User: The target is a NAC domain-containing protein from Musaceae, possibly a single domain of it: MELVNLIPRGYRFLPMAKELMVDYLTNWVTGTPLPGHAVTFADVYGIEPWNILNSDRQEGYFFVERKPKSSGGSRVDRKAGTGSWTLNKKQEAVKSIVDGRETVVGRKSFLSFNHGRRKNSGWIMYEYEMCSSGFERRVLCHTSTHPHRRPHQNG

The starting design is an 89-residue minibinder: MSLEEKVKEEIVKQLKKFAKFSGVKEVKIEDIKILKKERKGNKLKYIVEIIAKLDNKLYKIKMPLVFREKENGDVEVLEYQVLEVKVLQ

Computed backbone of the complex, before any changes:
């Protein structure tokens, strides 16, 4: 029974932001083999998040190709099906230790999904991109649904 | 077109997109074999094996995919993985 007891513990995917940048996004962009199957390819900006994650899971990690709003522009088209992703905060640096020094290895944006008139749909996303002077077409998205407090249980 | 023909067309589109990300200039799909398929509502889960010529090399590629079947009968890819790429000689 050791294999049964080890499978849930041996398959945790709890990446840090620096691991997503260094081990996944950079490898994808450079053509280096990926270290596993925890990140899949999905058109996150082509369809609503509940149609990608549905009832099978509450979060996922995706390699995504995104499009500019206009040719040659720097703004991202984040329309997705009947709604859109919007930035909630300033972009944050993702840092890692490189040769003993803390180095910026990427940037992280925090987004929420707006659908109809609702500001808080319960869907959030972190979008990770490499540092560059141009439009970064390839990103890694960590999409999840917000757990809400359960009012019925809290009274 | 049949559902399988629509699915295969979408698989061809996705493989070409994936190959472009990998710097491949020419893509020719030689065969698509459905290894497994499963339906749950309007979601279609496939595992396929593709024989493709990428820049004059022949490859065997295993791809799980998830599609949504729309009300008009069209399909769209929701998610995919590239599990295995083997050079054929």
């Amino acid at each position: 029974m050791e294999l049964v007891n080890l499978i849930p513990r041996g398959y945790r995917f709890l990446p840090m932001a620096k691991e997503l940048m260094v081990d996944y996004l950079t490898n994808w962009v450079t053509g280096t083999p990926l270290p596993g199957h925890a990140v899949t390819f999905a058109d996150v900006y082509g369809i609503e998040p509940w149609n990608i994650l549905n009832s099978d899971r509450q979060e996922g990690y995706f390699f995504v190709e995104r499009k500019p709003k206009s040719s040659g522009g720097s703004r991202v088209d984040r329309k997705a099906g009947t709604g859109s992703w919007t930035l909630n905060k300033k972009q944050e640096a993702v840092k890692s230790i490189v040769d003993g020094r803390e180095t910026v290895v990427g940037r992280k944006s925090f987004l929420s999904f707006n659908h109809g008139r609702r500001k808080n749909s319960g869907w959030i996303m972190y979008e990770y991109e490499m540092c560059s002077s141009g439009f970064e077409r390839r990103v890694l998205c960590h999409t999840s649904t917000h757990p809400h407090r359960r009012p019925h249980q809290n009274g | 077109m049949s559902l399988e023909e629509k699915v295969k067309e979408e698989i061809v589109k996705q493989l070409k997109k994936f190959a472009k990300f990998s710097g491949v200039k020419e893509v020719k799909i030689e065969d698509i074999k459905i290894l497994k398929k499963e339906r749950k509502g309007n979601k279609l889960k496939y595992i396929v094996e593709i024989i493709a010529k990428l820049d004059n090399k022949l490859y065997k590629i295993k791809m799980p995919l998830v599609f949504r079947e729309k009300e008009n009968g069209d399909v769209e890819v929701l998610e995919y993985q590239v599990l295995e790429v083997k050079v054929l000689q």

Where do they meet?

Advisor: The binder's fourth strand lies against the target strand around Thr40, Phe41 and Ala42, while its first helix rests on target Trp28, Phe41, Glu65 and Arg138. None of these binders has been made or tested, so all structures and binding effects are predictions.

User: Binder Gln81, in a loop, rests against target His37 and Thr40. Should I worry that Gln81His might wreck binding?

Advisor: Yes, binding is predicted to worsen. No reliable bound arrangement emerges, perhaps because the rigid ring fits poorly where glutamine can flex. The starting design remains our template, the best design so far.

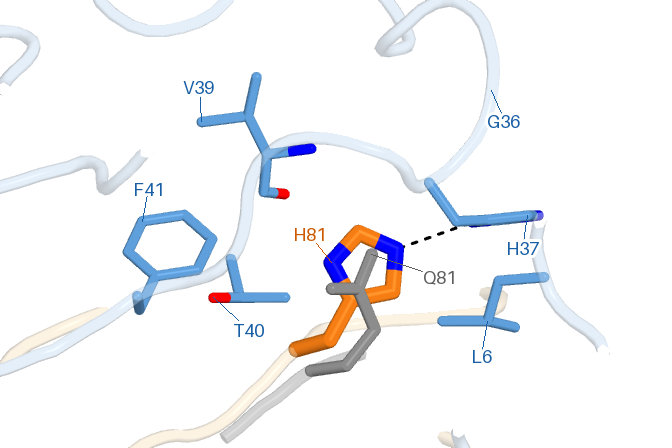
Gln81His is shown with the old side chain in gray, the new one in orange and target residues, including His37 and Thr40, in blue. These views use one predicted model apiece and draw its polar contacts as dashes; only those that persist from model to model count as bonds in the text.

User: Binder Glu79, on the fourth strand, hydrogen-bonds to target Thr40, forms a salt bridge with Arg57 and touches Thr40, Ala42 and Phe62. How does Glu79Tyr change binding?

Advisor: It erodes predicted binding, and the candidate cannot be placed with confidence. Tyrosine removes the charge that pairs with target Arg57 and adds bulk, and either could be responsible.

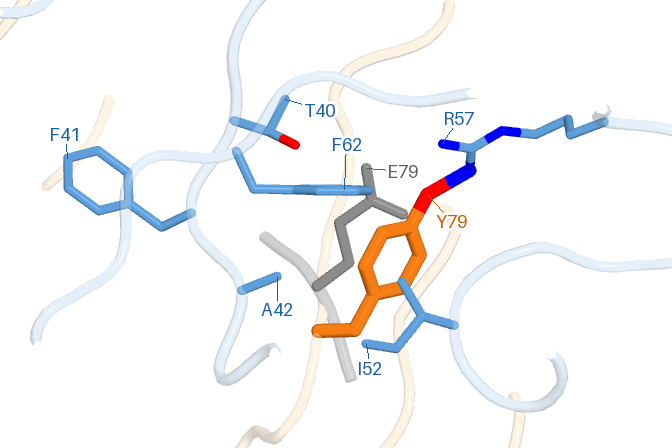
Glu79Tyr is shown with target Thr40, Ala42, Arg57 and Phe62.

User: Binder Lys40, on the first strand, only grazes target Asp56. How would you characterise the impact of Lys40Glu on the bound state?

Advisor: The modelled bound state is about as stable as before. The glutamate finds no lasting partner, while binder Glu79 gains contact with target Leu3 and loses Phe62. The lysine probably contributes little.

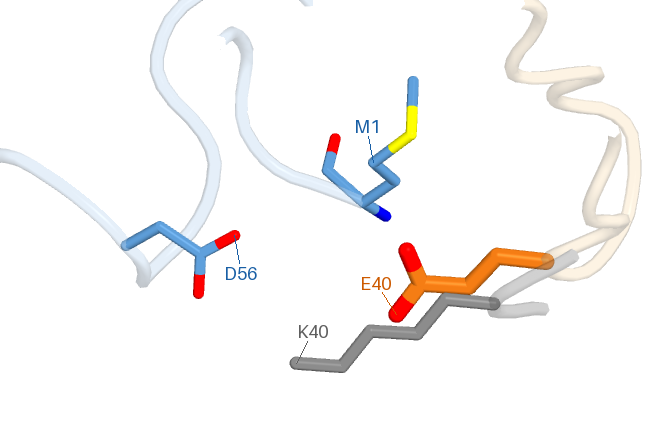
Lys40Glu is shown with target Met1 and Asp56.

User: Lys40Arg keeps the positive charge at that glancing contact with target Asp56. Is there reason to fear for binding?

Advisor: No, it is predicted to leave binding alone. Arginine also just brushes target Asp56, so this position seems too peripheral for its charge to matter.

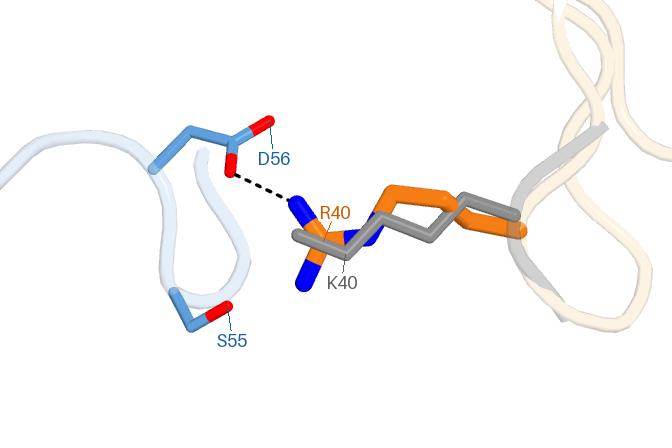
Lys40Arg is shown with target Ser55 and Asp56.

User: Gln81Ala trims the binder side chain that lies against target His37 and Thr40. Briefly, what happens to binding?

Advisor: Predicted binding stays much as it is. Alanine makes only faint contact with target Leu6 and Thr40, which suggests that the glutamine's packing is dispensable.

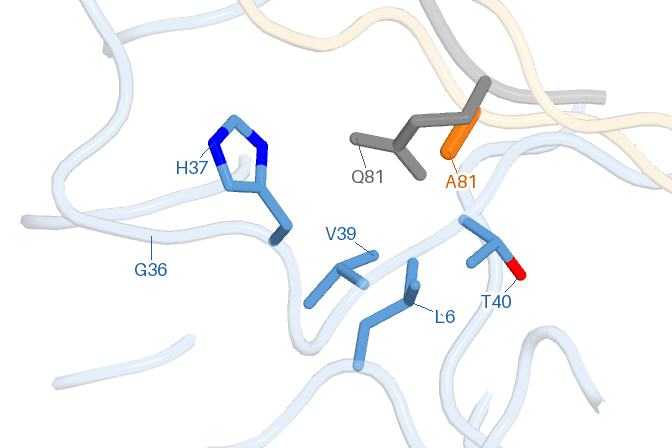
Gln81Ala is shown with target Leu6, His37 and Thr40.

User: Glu79Lys reverses the binder charge that pairs with target Arg57, beside Thr40. What does that do to the bound state?

Advisor: It is predicted to be destabilised, with no dependable placement of the binder. A likely cause is that attraction to target Arg57 turns into repulsion.

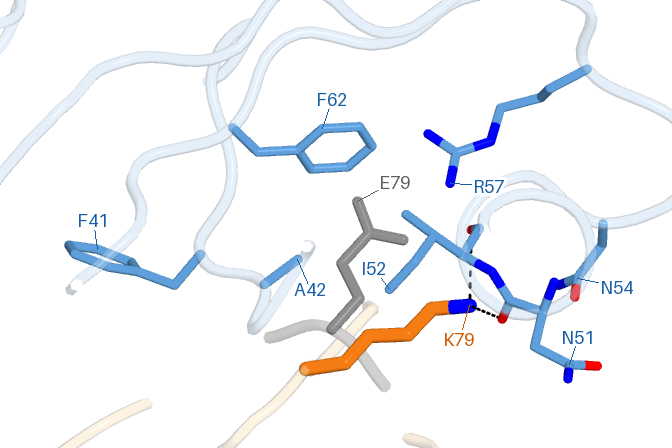
Glu79Lys is shown with target Ala42, Arg57 and Phe62.

User: Binder Lys43, on the second strand, skims target Asn51 and Asn54. Should I be concerned about Lys43Ile?

Advisor: No, computed binding is about the same. Isoleucine holds no steady contact. Elsewhere, binder Lys45 meets target Met1 and binder Gln81 leaves target His37. The lysine's light contacts appear expendable, and the template is still the starting design.

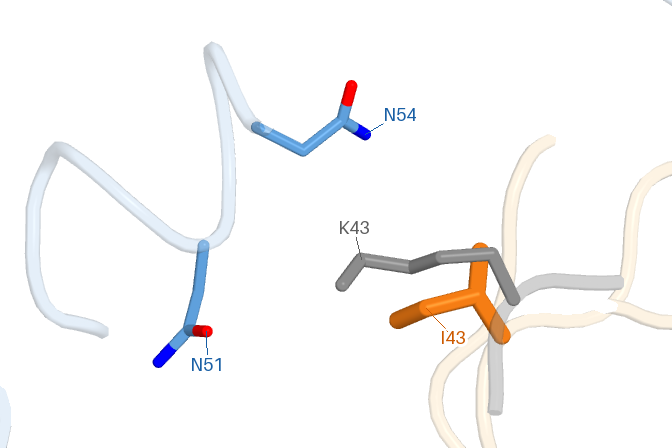
Lys43Ile is shown with target Asn51 and Asn54.

User: Binder Tyr80, on the fourth strand, lies against target Phe41, and their backbones share a hydrogen bond. How does Tyr80Trp affect binding?

Advisor: It boosts predicted binding, and this candidate becomes the template. Both interactions with target Phe41 persist, though binder Leu83 loses touch with target His37. The broader indole ring plausibly covers the phenylalanine more fully.

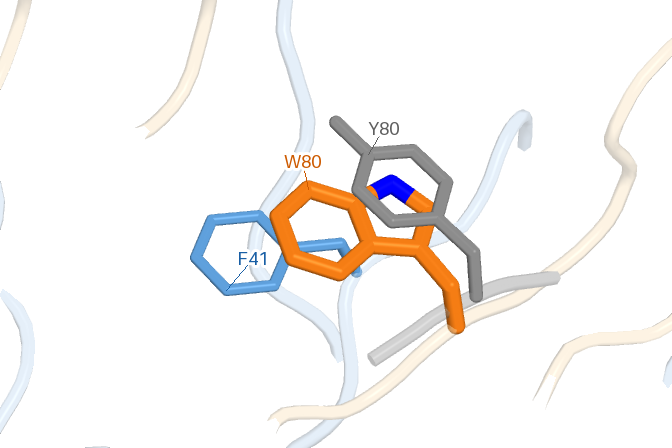
Tyr80Trp is shown with target Phe41.

User: In this template, binder Glu79 still engages target Thr40, Ala42 and Arg57. How does the bound state respond to Glu79Gln?

Advisor: It is strongly destabilised in the prediction, and no convincing complex forms. Glutamine has nearly the same shape and can still hydrogen-bond, which points to the negative charge as the key feature.

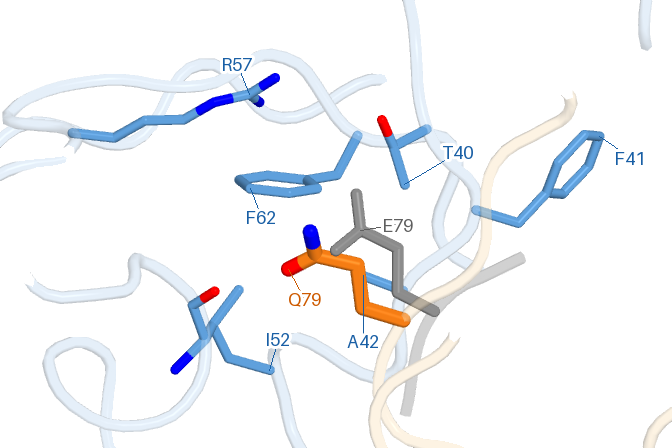
Glu79Gln is shown with target Thr40, Ala42 and Arg57.

User: Trp80Phe shrinks the binder ring that sits on target Phe41. Might that damage binding?

Advisor: Yes, binding is expected to weaken, so tryptophan stays. Phenylalanine keeps both the backbone hydrogen bond and the packing with target Phe41. The contacts alone don't explain the drop, though a smaller ring may bury less surface.

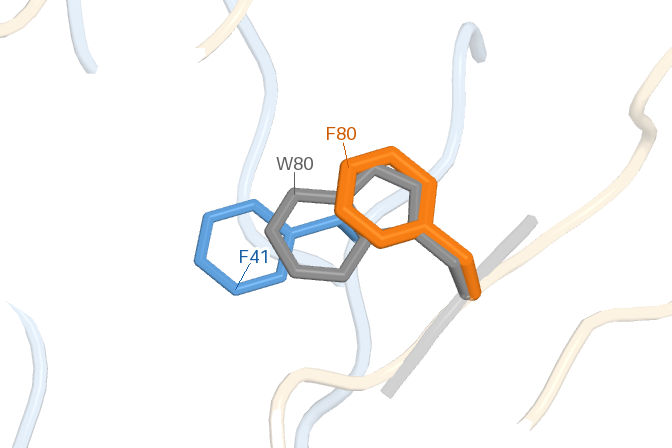
Trp80Phe is shown with target Phe41.

User: Binder Gln81 now hydrogen-bonds to the backbone of target His37 and touches Thr40. What does Gln81Met do?

Advisor: It weakens predicted binding and leaves the binder's position uncertain. Methionine cannot make that hydrogen bond, but neither can alanine, which is tolerated in the starting design. As with histidine, an awkwardly fitting side chain may be the trouble.

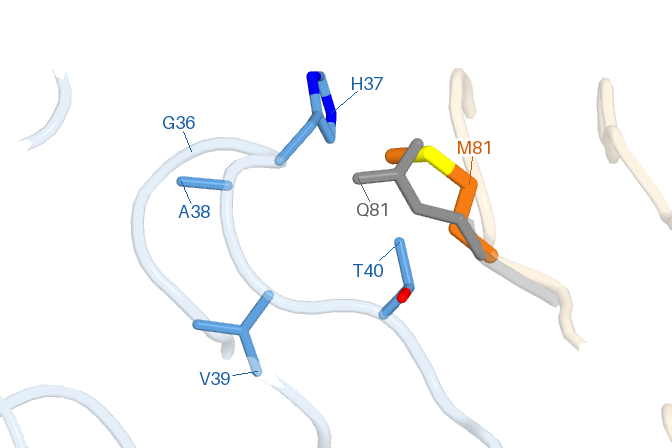
Gln81Met is shown with target His37, Val39 and Thr40.

User: Glu79Val puts a strand-friendly, nonpolar residue where the binder meets target Thr40, Ala42 and Arg57. What is the impact on the complex?

Advisor: The modelled complex is greatly destabilised, with no trustworthy arrangement. Valine can form neither the salt bridge nor the side-chain hydrogen bond, and its liking for strands apparently cannot compensate.

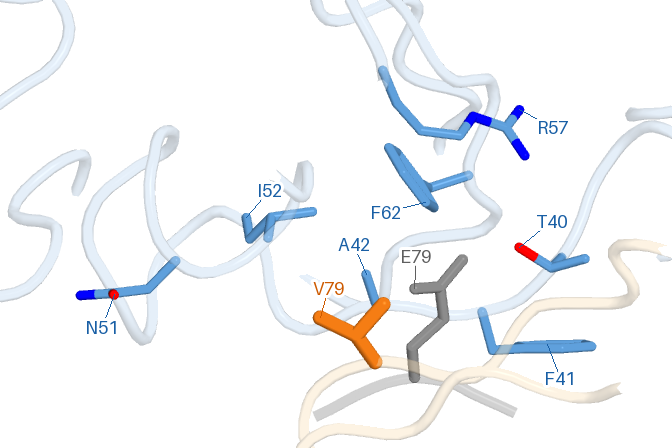
Glu79Val is shown with target Thr40, Ala42 and Arg57.

User: Binder Phe18, in the first helix, leans on target Phe41. I'm worried Phe18Tyr might spoil binding. Should I be?

Advisor: No, it is predicted to enhance binding greatly, and it joins Trp80 in the template. Tyrosine keeps target Phe41 and also reaches Pro33. Binder Phe21 gains contact with target Phe41, binder Val82 pairs backbones with target Gly36, and binder Leu83 gains a backbone hydrogen bond with target Asn5. The added hydroxyl may anchor the target loop around Pro33 and help the neighbouring contacts settle.

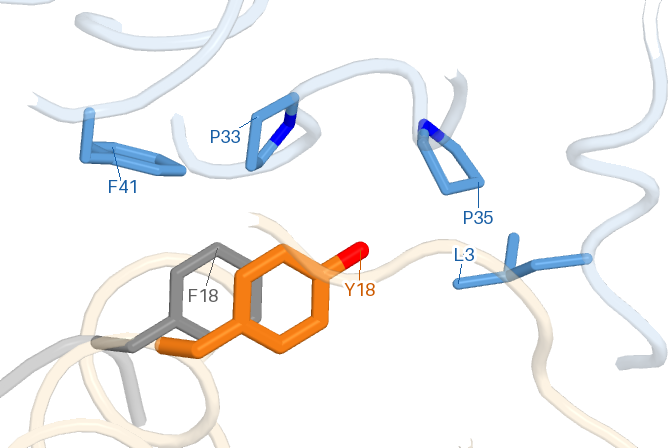
Phe18Tyr is shown with target Pro33, Pro35 and Phe41.

User: With Tyr18 in place, binder Glu79 retains its contacts with target Thr40, Ala42 and Arg57. How does Glu79Gln change binding here?

Advisor: It sharply erodes predicted binding, again without a well-defined complex. The improved helix contacts do not seem to make up for a lost salt bridge.

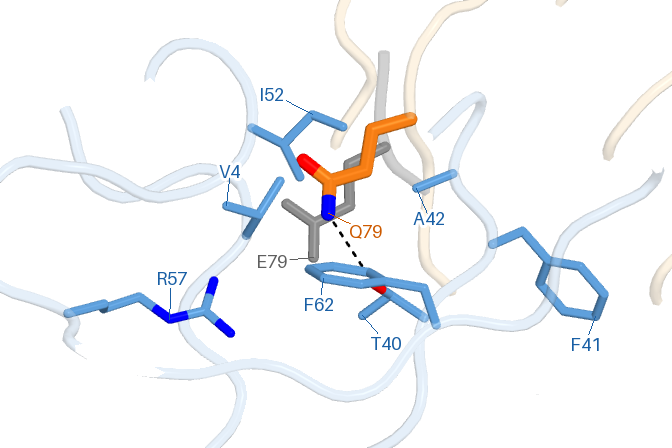
Glu79Gln is shown with target Thr40, Arg57 and Phe62.

User: Binder Phe21, also in the first helix, touches target Trp28, Pro33, Phe41 and Arg138. How would you describe the bound state after Phe21Trp?

Advisor: It is predicted to be stabilised, and the mutation is carried into the template. Tryptophan keeps target Trp28, Phe41 and Arg138 and exchanges Pro33 for Glu65, while binder Leu83 loses its bond to target Asn5. The larger ring probably better fills the space among these aromatic and long charged side chains.

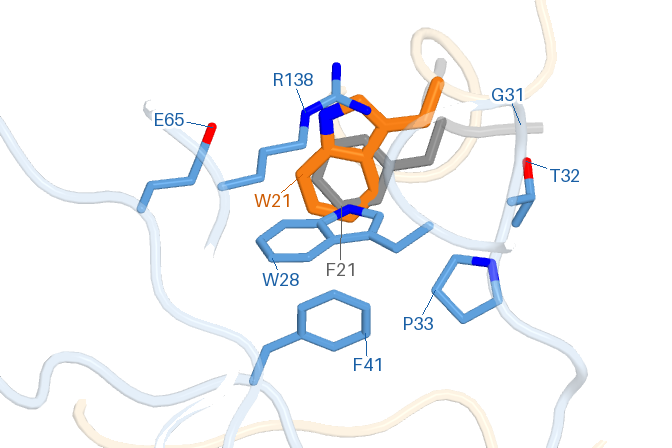
Phe21Trp is shown with target Trp28, Phe41, Glu65 and Arg138.

User: Binder Trp80 still packs and pairs backbones with target Phe41, which binder Tyr18 and Trp21 also touch. Should Trp80Phe worry me in this setting?

Advisor: Yes, binding is predicted to worsen, so the template is kept. Both interactions with target Phe41 survive. Binder Glu38 and Lys45 pick up target Met1, binder Gln81 bonds to the backbone of target Val4, and binder Lys43 loses target Asn51. These shifts offer no clear explanation, and reduced ring coverage again seems plausible.

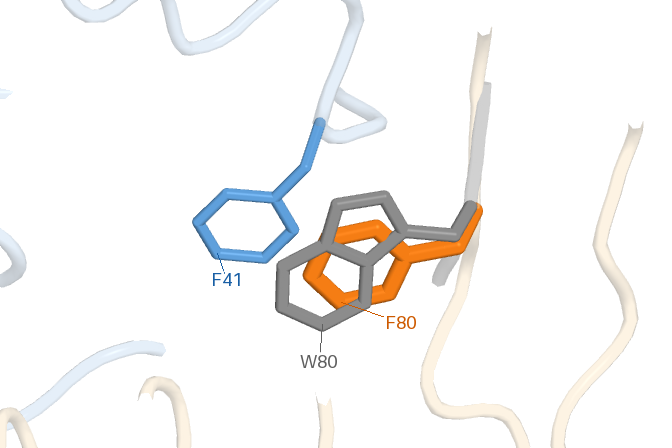
Trp80Phe is shown beside target Phe41.

User: Which candidate is best overall?

Advisor: The one carrying Phe18Tyr, Phe21Trp and Tyr80Trp, which is predicted to bind far better than the start: MSLEEKVKEEIVKQLKKYAKWSGVKEVKIEDIKILKKERKGNKLKYIVEIIAKLDNKLYKIKMPLVFREKENGDVEVLEWQVLEVKVLQ

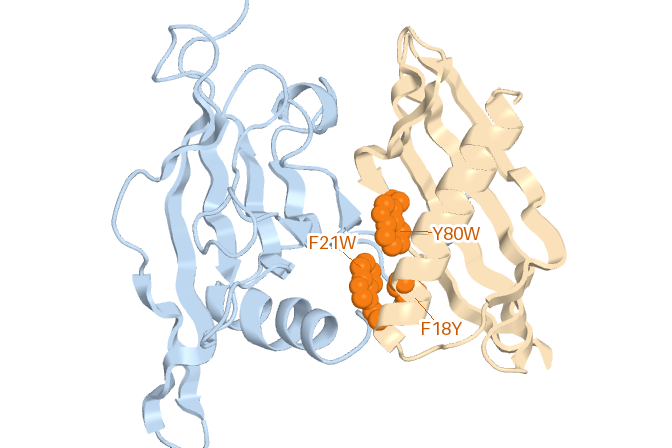
The whole complex shows the target in pale blue and the binder in pale orange, with binder Tyr18, Trp21 and Trp80 as orange spheres.

User: So what does this target want from a binder?

Advisor: The predictions favor a strand that pairs with the target's backbone, with large aromatic side chains gathered around target Phe41. In the best candidate, binder Leu78, Trp80 and the adjoining loop residue Val82 make backbone hydrogen bonds to target Asp43, Phe41 and Gly36, respectively.

At binder position 80, tryptophan is favored over tyrosine or phenylalanine. Position 21 prefers tryptophan to phenylalanine, against target Trp28, Phe41, Glu65 and Arg138. Position 18 prefers tyrosine, which in this complex both touches target Phe41 and hydrogen-bonds to the backbone of target Pro33.

The predictions also favor keeping binder Glu79 opposite target Arg57 and Thr40, since tyrosine, lysine, valine and even glutamine all fare worse. At binder position 81, glutamine or alanine is acceptable, while histidine and methionine are best avoided. The substitutions tried at binder Lys40 and Lys43 offer no predicted gain.